Editing a minibinder against V-type ATP synthase subunit E

The starting design is a 64-residue minibinder whose two helices lie against a mostly helical surface of V-type ATP synthase subunit E from Clostridioides difficile. Every structure and binding effect here is computed, not measured.

Target: MGNEQKMIDRIIADAKQEAQEILDKAKSEADLKVNSANEKAEKEMASYTKLAEAEAEKAASKEISGAYMEAKKQILSKKQEILEEVILEAKNKLLNLKDNEYEEIILNMIEKSNCTDDSEIVLSKKDKKTLKDVLSKKGIKVSDETRDITGGFIVKKGDIEYNYSFEAIIAVEHEYIEQIAAEILFN

Starting binder: SNRNAGKSLPERAQILFQVMRVMVQDAVGDPKLGEAPAGMTPEERRANKRERRARYRAVLEELR

Predicted starting complex, target first:
């Protein structure tokens, strides 16, 4: 009874120990799987966080750059408006000269031009009325023909015409007028 | 630059007008202005532009 019972008790204890070792190993393997899954999840979260932060920074930089470009565009647009306003005002002053100043300018322009004894001057209807007698007294031929021009004149030499109207001169000098205006306004 | 400090837009328009007043008188002295511009070389155009720009510049500097 004593020896058989001790052998049975040892067999049962060994089986319980083996069962406990199986359970301990299974728990250890489960803990490793859980820890591995948690580490993987943390790395994935850190990667997503890093990507999200990079995308947020990129989006913020793009928004700031867009705001800067819009502000610059509005400043340039305003500068262009002011430039155009000043040029228009100066042009209007030129087209609304006092009669004595206008006459002096026209006489000086004719003297500097290619107008010769075999040329004739074509004026606007208005300017023909006011300038024909003055020009004729100076030996300048004034055409009976008129043109729809706003200041200045046309020189006719046979079949060739030279347009010295203020609008034609302003159009030819367009770039210089804009450059000078920008210097007066912004430099 | 001191040149433009404190001037109103009407005063600046007056300066531009005085330059343009000289420009219309000076431009008719260029034999190529009144013609259809065919056959002018790039060098001739550049020289003409430099000369006119220098005259307009001189007028602008007097008025400032």

The binder's first helix sets Leu16, Phe17, Met20 and Val24 against a hydrophobic stretch that includes target Ala90, Leu94, Ile177 and Ile184. A loop passes target Tyr162, and the second helix returns along target Tyr176 and Glu183. Each trial edits the best design so far and is ranked against it. Edited residues always belong to the binder.

Trial 1 changes Asn4 to Leu, Val24 to Leu and Tyr56 to Met. Asn4 hydrogen-bonds to the target's C-terminal backbone, Val24 touches target Leu94, Phe166 and Ile169, and Tyr56 meets target Tyr176. In the prediction, the edits neither help nor hurt binding, and they are not kept. Leu4 loses the hydrogen bonds, while Leu24 and Met56 keep the same neighbors, suggesting some latitude in hydrophobic shape.

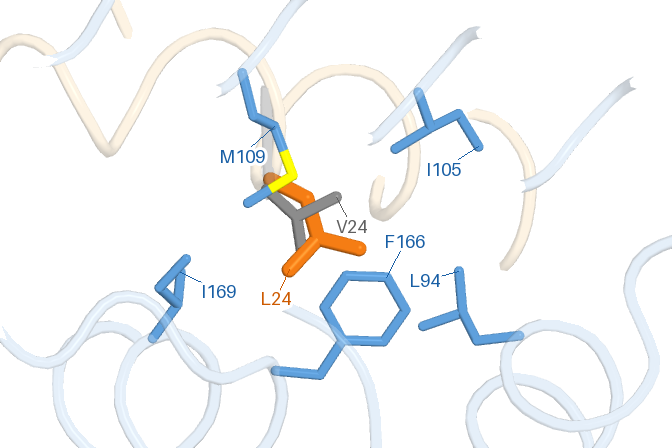
Val24 to Leu, with the old side chain gray, the new one orange, and target residues including Leu94, Phe166 and Ile169 blue. Only one of the repeated predictions is pictured each time, with dashes for its possible hydrogen bonds; the description keeps to bonds found in a majority of the models.

Trial 2 changes Gln14 to Asp, Ala27 to Ile and Arg52 to Ile. Gln14 hydrogen-bonds to target Lys93, Ala27 grazes target Ile169 and Glu173, and Arg52 forms a salt bridge with that glutamate. The forecast is little change in affinity. Asp14 pairs with Lys93 and Ile27 makes fuller contact, perhaps offsetting the lost bridge.

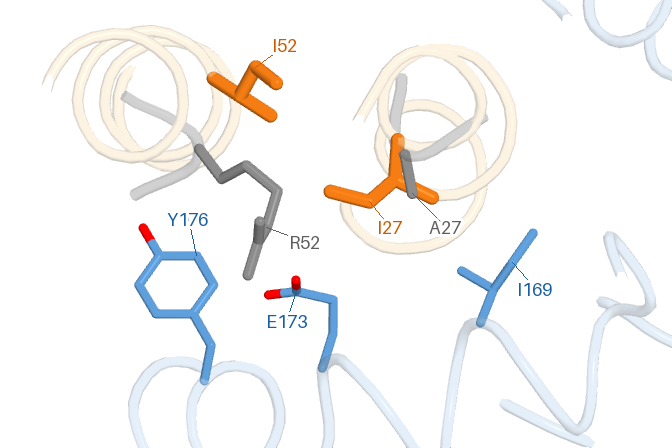
Ala27 to Ile and Arg52 to Ile, with target Ile169, Glu173 and Tyr176.

Trial 3 changes only Arg52 to His, again replacing the partner of target Glu173. Should the binder carry this edit, its affinity is expected to hold steady. His52 makes no lasting target contact, so this salt bridge appears dispensable.

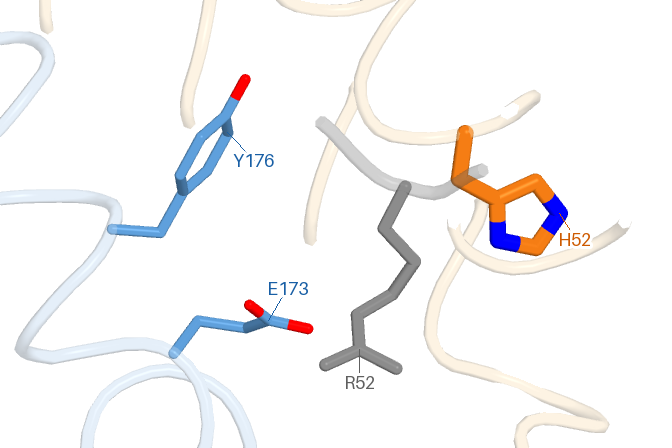
Arg52 to His, with target Glu173 and Tyr176.

Trial 4 changes Met20 to Ile, Arg52 to Trp and Leu60 to Met. Met20 spans target Ala90, Lys91, Ile170 and Ile177, Arg52 pairs with target Glu173, and Leu60 touches target Ile180 and Ile184. Predicted affinity seems to stay where it was. Ile20 reaches only Ile170 and Ile177, and Trp52 finds no steady partner. Binder Lys49 takes over the bridge and Met60 adds target Glu183, which may compensate.

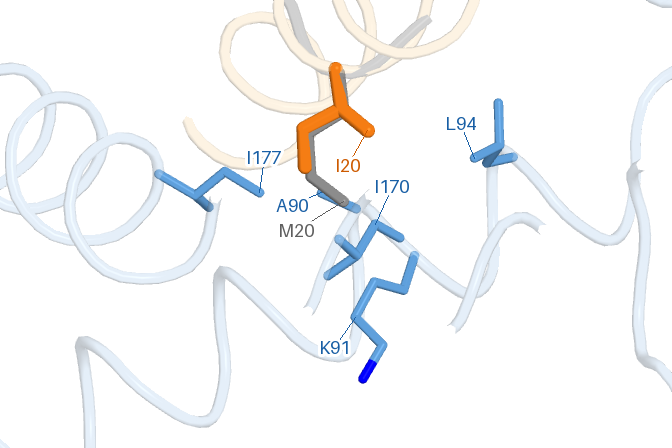
Met20 to Ile, with target Ala90, Lys91, Ile170 and Ile177.

Trial 5 changes Leu16 to Met, Lys49 to Leu and Arg53 to Ser. Leu16 nestles among target residues including Val86, Ile87 and Ile184, Lys49 has no steady partner, and Arg53 leans on target Tyr176. The modelled complex appears as stable as the best design so far. Met16 trades Ile87 for target Ile177, and Leu49 reaches Tyr176, possibly covering for the shorter Ser53.

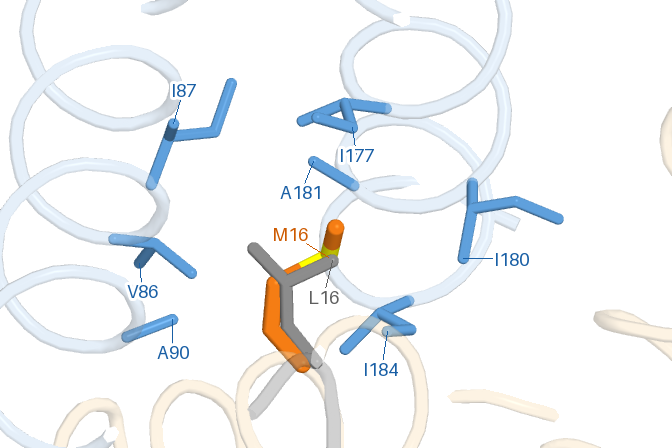
Leu16 to Met, with target Val86, Ile87, Ile177 and Ile184.

Trial 6 changes Arg53 to Gln beside target Tyr176. Computed binding is neither helped nor hurt. Gln53 keeps that contact and adds a hydrogen bond involving the backbone, so a positive charge seems unnecessary here.

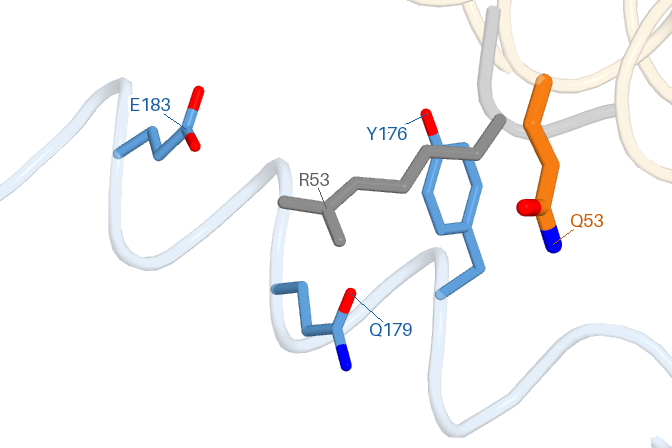
Arg53 to Gln, with target Tyr176, Gln179 and Glu183.

Trial 7 changes Gly34 to Ala, where the loop brushes target Tyr162 and Tyr164. The prediction suggests no real shift in affinity, so the starting design stays in place. Ala34 only skims target Asn114, and its methyl group probably buries little surface.

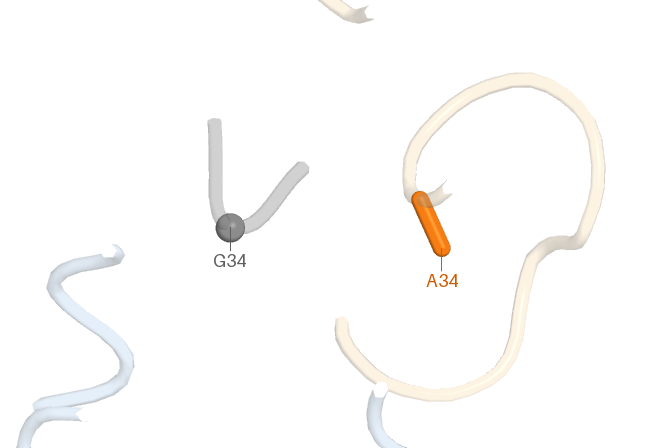
Gly34 to Ala, with the old binder laid onto the new pose and no target residue near enough to draw.

Trial 8 changes Glu35 to Pro at a loop position resting on target Tyr162. With this edit, affinity is expected to rise, and it is carried forward. Pro35 touches target Ile160, while binder Gly29 and Leu33 gain backbone hydrogen bonds with target Tyr164 and Asn163, respectively. Proline restricts backbone motion and may, in this design, help settle the loop beside the target's strand.

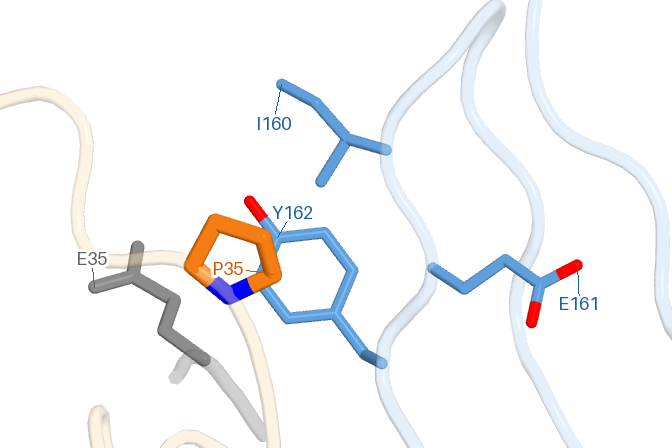
Glu35 to Pro, with target Ile160, Glu161 and Tyr162.

Trial 9 changes Pro10 to Asp, Gln25 to Pro and Ala27 to Ser. Pro10 grazes target Glu89, Gln25 touches target Ile105 and Met109 and hydrogen-bonds to target Asn108, and Ala27 meets target Ile169. Predicted affinity seems slightly higher, and all three edits are kept. Asp10 bridges to target Lys93, though it sits near the like charge of Glu89. Pro25 stays against Met109, and Ser27 hydrogen-bonds to target Glu173. The new polar contacts may help, but no edit can be credited alone.

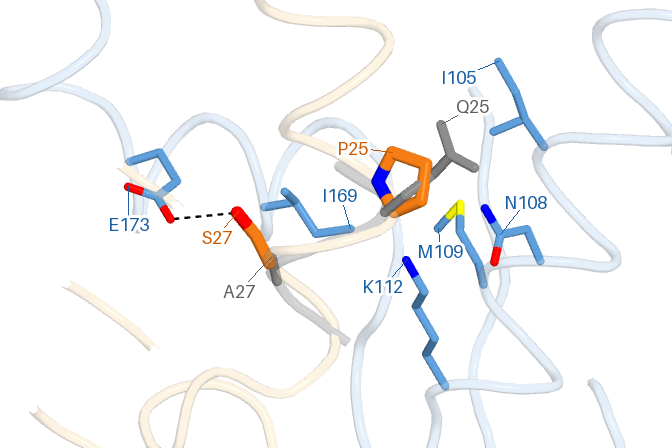
Gln25 to Pro and Ala27 to Ser, with target Asn108, Met109, Ile169 and Glu173.

Trial 10 changes Arg12 to Lys, Met23 to Ile and Asp30 to Asn. Arg12 hydrogen-bonds to the backbone of target Ile184 and Leu185, Met23 touches target Glu173, Tyr176 and Ile177, and Asp30 lies near Glu173. The modelled complex appears slightly less stable, and the set is dropped. Asn30 hydrogen-bonds to Glu173, but Lys12 loses the backbone bonds, Ile23 retains only Tyr176, and binder Arg52 and Arg53 lose their bridges to Glu173. Those losses may outweigh the gain.

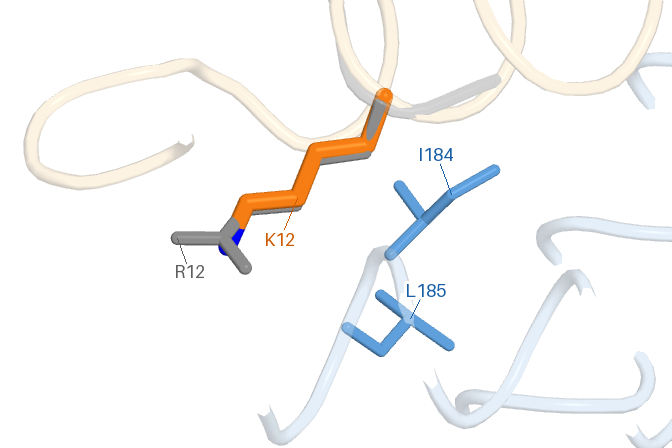
Arg12 to Lys, with target Ile184 and Leu185.

Trial 11 changes Asn4 to Phe, Asp10 to Gln and Leu16 to Tyr. Asn4 hydrogen-bonds to target Ile184, Asp10 pairs with target Lys93, and Leu16 fills its hydrophobic pocket. The edits slightly hurt computed binding. Tyr16 stays in the pocket and bonds to the backbone of target Ile177, but Phe4 and Gln10 lose the polar links. Either those losses or tyrosine's bulk could be responsible.

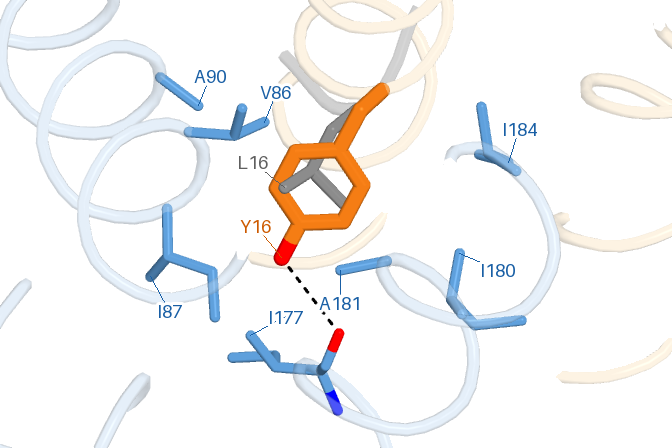
Leu16 to Tyr, with target Val86, Ala90, Ile177 and Ile184.

Trial 12 changes Asn4 to Leu, Ala13 to Lys and Arg57 to His. The old residues contact target Ile184, Glu89 and Glu183, respectively. The prediction flags a loss of affinity. Lys13 gains a salt bridge to Glu89, but that apparently cannot repay losing the Asn4 hydrogen bond and the bridges made by binder Arg57 and Asp10.

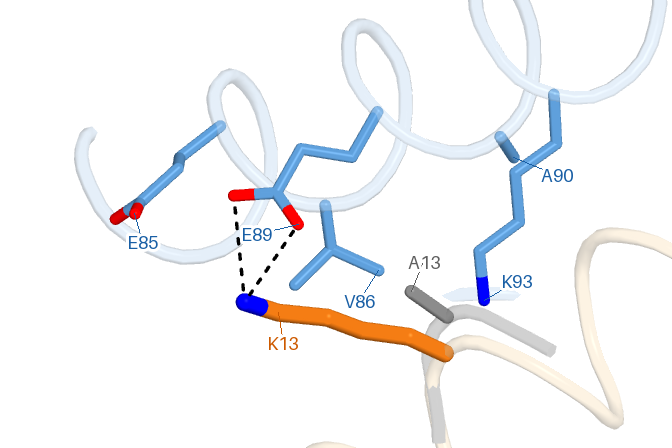
Ala13 to Lys, with target Val86, Glu89 and Lys93.

Trial 13 changes Arg12 to Leu, Phe17 to Glu and Val19 to Tyr. Arg12 holds target Ile184 and Leu185, Phe17 covers target Ala90, Lys93, Leu94 and Leu97, and Val19 brushes target Ile180. Should the binder carry these edits, its predicted affinity falls sharply. It cannot be placed reliably on the target, so contacts offer no explanation. Putting a charge into Phe17's largely hydrophobic site is a plausible cause, though not an isolated one.

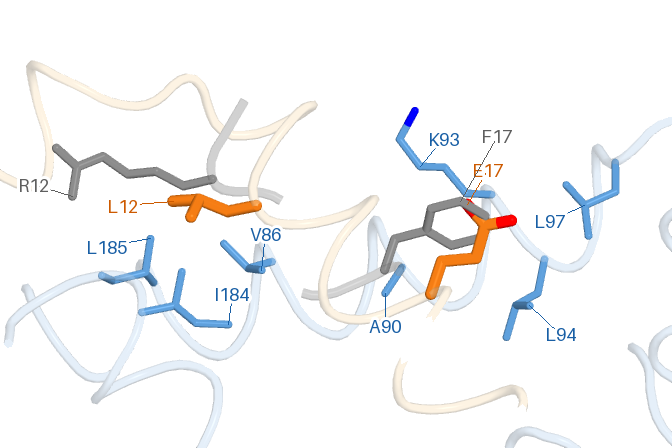
Phe17 to Glu and Arg12 to Leu, with target Ala90, Leu94, Leu97, Ile184 and Leu185.

Trial 14 changes Ser8 to Thr, Gln14 to Asn and Pro35 to Glu. Ser8 has no steady partner, Gln14 hydrogen-bonds to target Lys93, and Pro35 now touches target Asn114 and Tyr162. These edits seem to leave predicted affinity where it was, and Pro35 stays. Asn14 nearly loses Lys93, while Glu35 bridges to target Lys157 and hydrogen-bonds to Tyr162. Glutamate lacks those bonds in the starting design, so proline's advantage may depend on its surroundings.

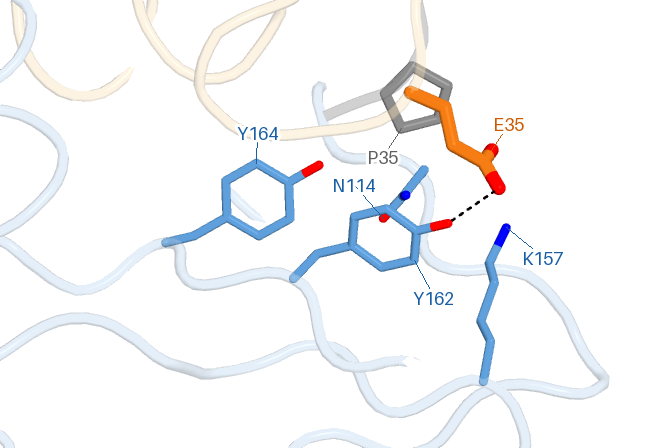
Pro35 to Glu, with target Asn114, Lys157 and Tyr162.

Trial 15 changes Arg12 to Lys, Met23 to Ile and Tyr56 to Ser. Arg12 holds target Ile184 and Leu185, while Met23 and Tyr56 both touch target Tyr176. The modelled complex appears more stable, and this becomes the best design so far. Ser56 hydrogen-bonds to Tyr176, Lys12 and Ile23 remain in contact, and binder Asn2 reaches target Leu185 and Phe186. Since trial 10 shares the first two edits, the difference probably lies in gaining Ser56 or keeping Asp30.

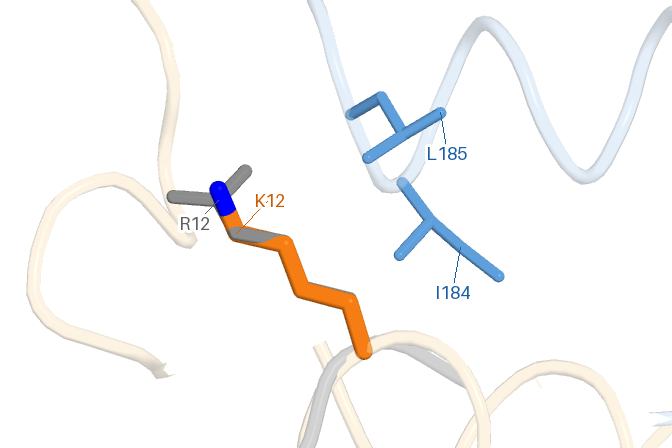
Arg12 to Lys, with target Ile184 and Leu185.

Trial 16 changes only Asp30 to Asn, near the like charge of target Glu173. The edit neither helps nor hurts computed binding and is not kept. Asn30 hydrogen-bonds to Glu173, so relieving this repulsion apparently matters little. The variant differs from that of trial 10 only by Ser56, which points to serine as the helpful edit in trial 15.

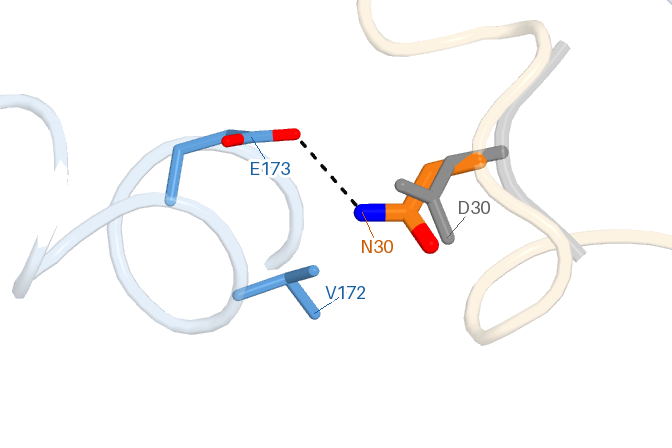
Asp30 to Asn, with target Val172 and Glu173.

Trial 17 changes Lys12 to Met against target Ile184 and Leu185. The forecast is roughly unchanged affinity, so lysine stays. Met12 touches the same residues, suggesting that a long side chain matters more here than its charge.

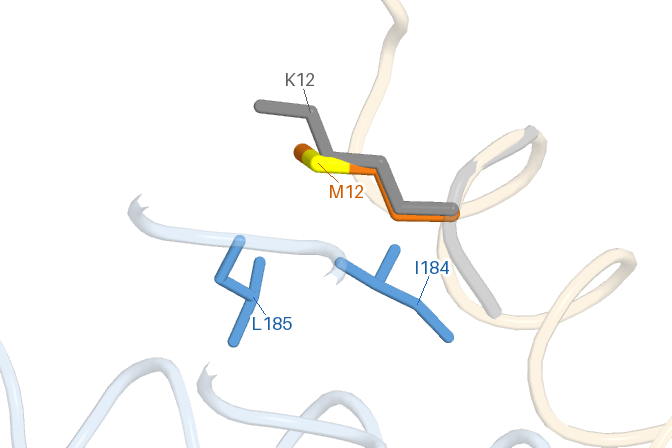
Lys12 to Met, with target Ile184 and Leu185.

Trial 18 changes Phe17 to Trp, Met20 to Leu and Val28 to Tyr. Phe17 covers the patch around target Leu94, Met20 touches target Ala90, Ile170 and Ile177, and Val28 sits among target Met109, Lys112, Ser113 and Tyr164. With these edits, affinity is expected to fall. Trp17 keeps its neighbors, but Leu20 loses Ile170 and Tyr28 loses Met109 and Ser113, suggesting a poorer match in shape.

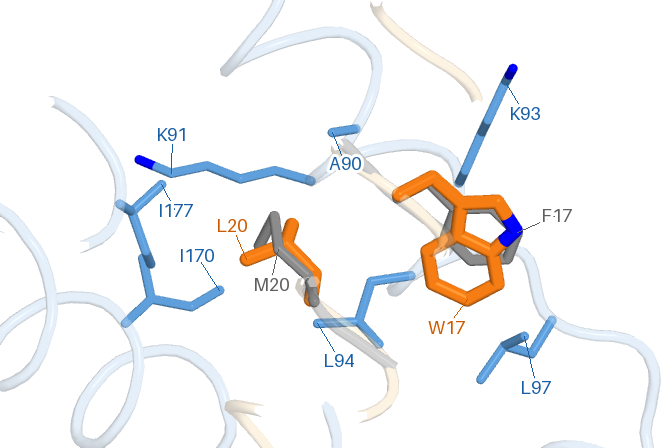
Phe17 to Trp and Met20 to Leu, with target Ala90, Leu94, Ile170 and Ile177.

Trial 19 changes Asn4 to Met, Pro25 to Gln and Arg53 to Ile. Asn4 hydrogen-bonds to target Ile184, Pro25 touches target Met109, and Arg53 makes polar links to target Glu173 and Tyr176. Predicted affinity seems slightly lower, and the edits are dropped. Gln25 regains its hydrogen bond to target Asn108, but Met4 and Ile53 offer only nonpolar contact, which may cost more.

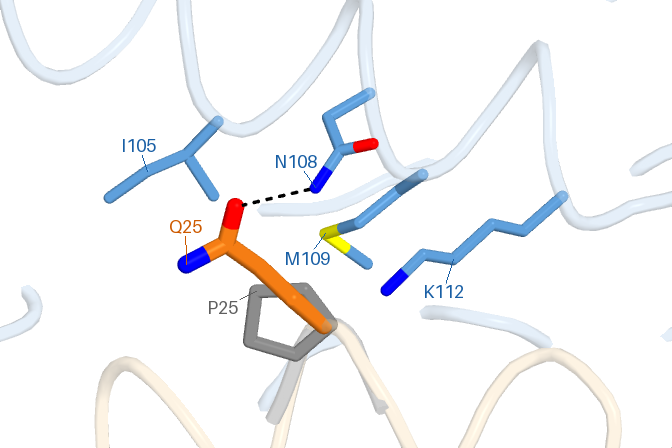
Pro25 to Gln, with target Ile105, Asn108 and Met109.

The best design overall comes from trial 15 and ranks far above the start in predicted binding, with a confidently modelled interface. It carries Pro10 to Asp, Arg12 to Lys, Met23 to Ile, Gln25 to Pro, Ala27 to Ser, Glu35 to Pro and Tyr56 to Ser.

Final binder: SNRNAGKSLDEKAQILFQVMRVIVPDSVGDPKLGPAPAGMTPEERRANKRERRARSRAVLEELR

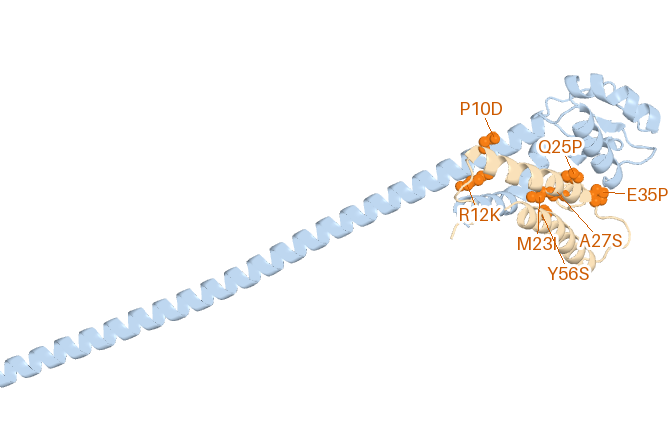
The whole final complex, with the target pale blue, the binder pale orange, and side chains that differ from the start as orange spheres.

Against this target, the predictions favor a hydrophobic face on the binder's first helix: leucine or methionine at 16 between target Val86 and Ile184, phenylalanine at 17 by target Leu94, methionine at 20 reaching target Ile170, and compact aliphatic residues at 24 and 28. They also favor a loop held close to the target's strand, which proline at 35 can support, and a small hydrogen-bonding residue at 56 facing target Tyr176.

At the edges, the favored design keeps polar partners: binder Asn4 for the target's C-terminal backbone, Asp10 for target Lys93, Ser27 for target Glu173 and Arg57 for target Glu183. Binder positions 12, 30 and 52 look more forgiving. The warnings all come from combined edits and are less certain, but the predictions lean against a charge at 17, bulky aromatics at 16 or 28, and giving up several polar edge contacts at once.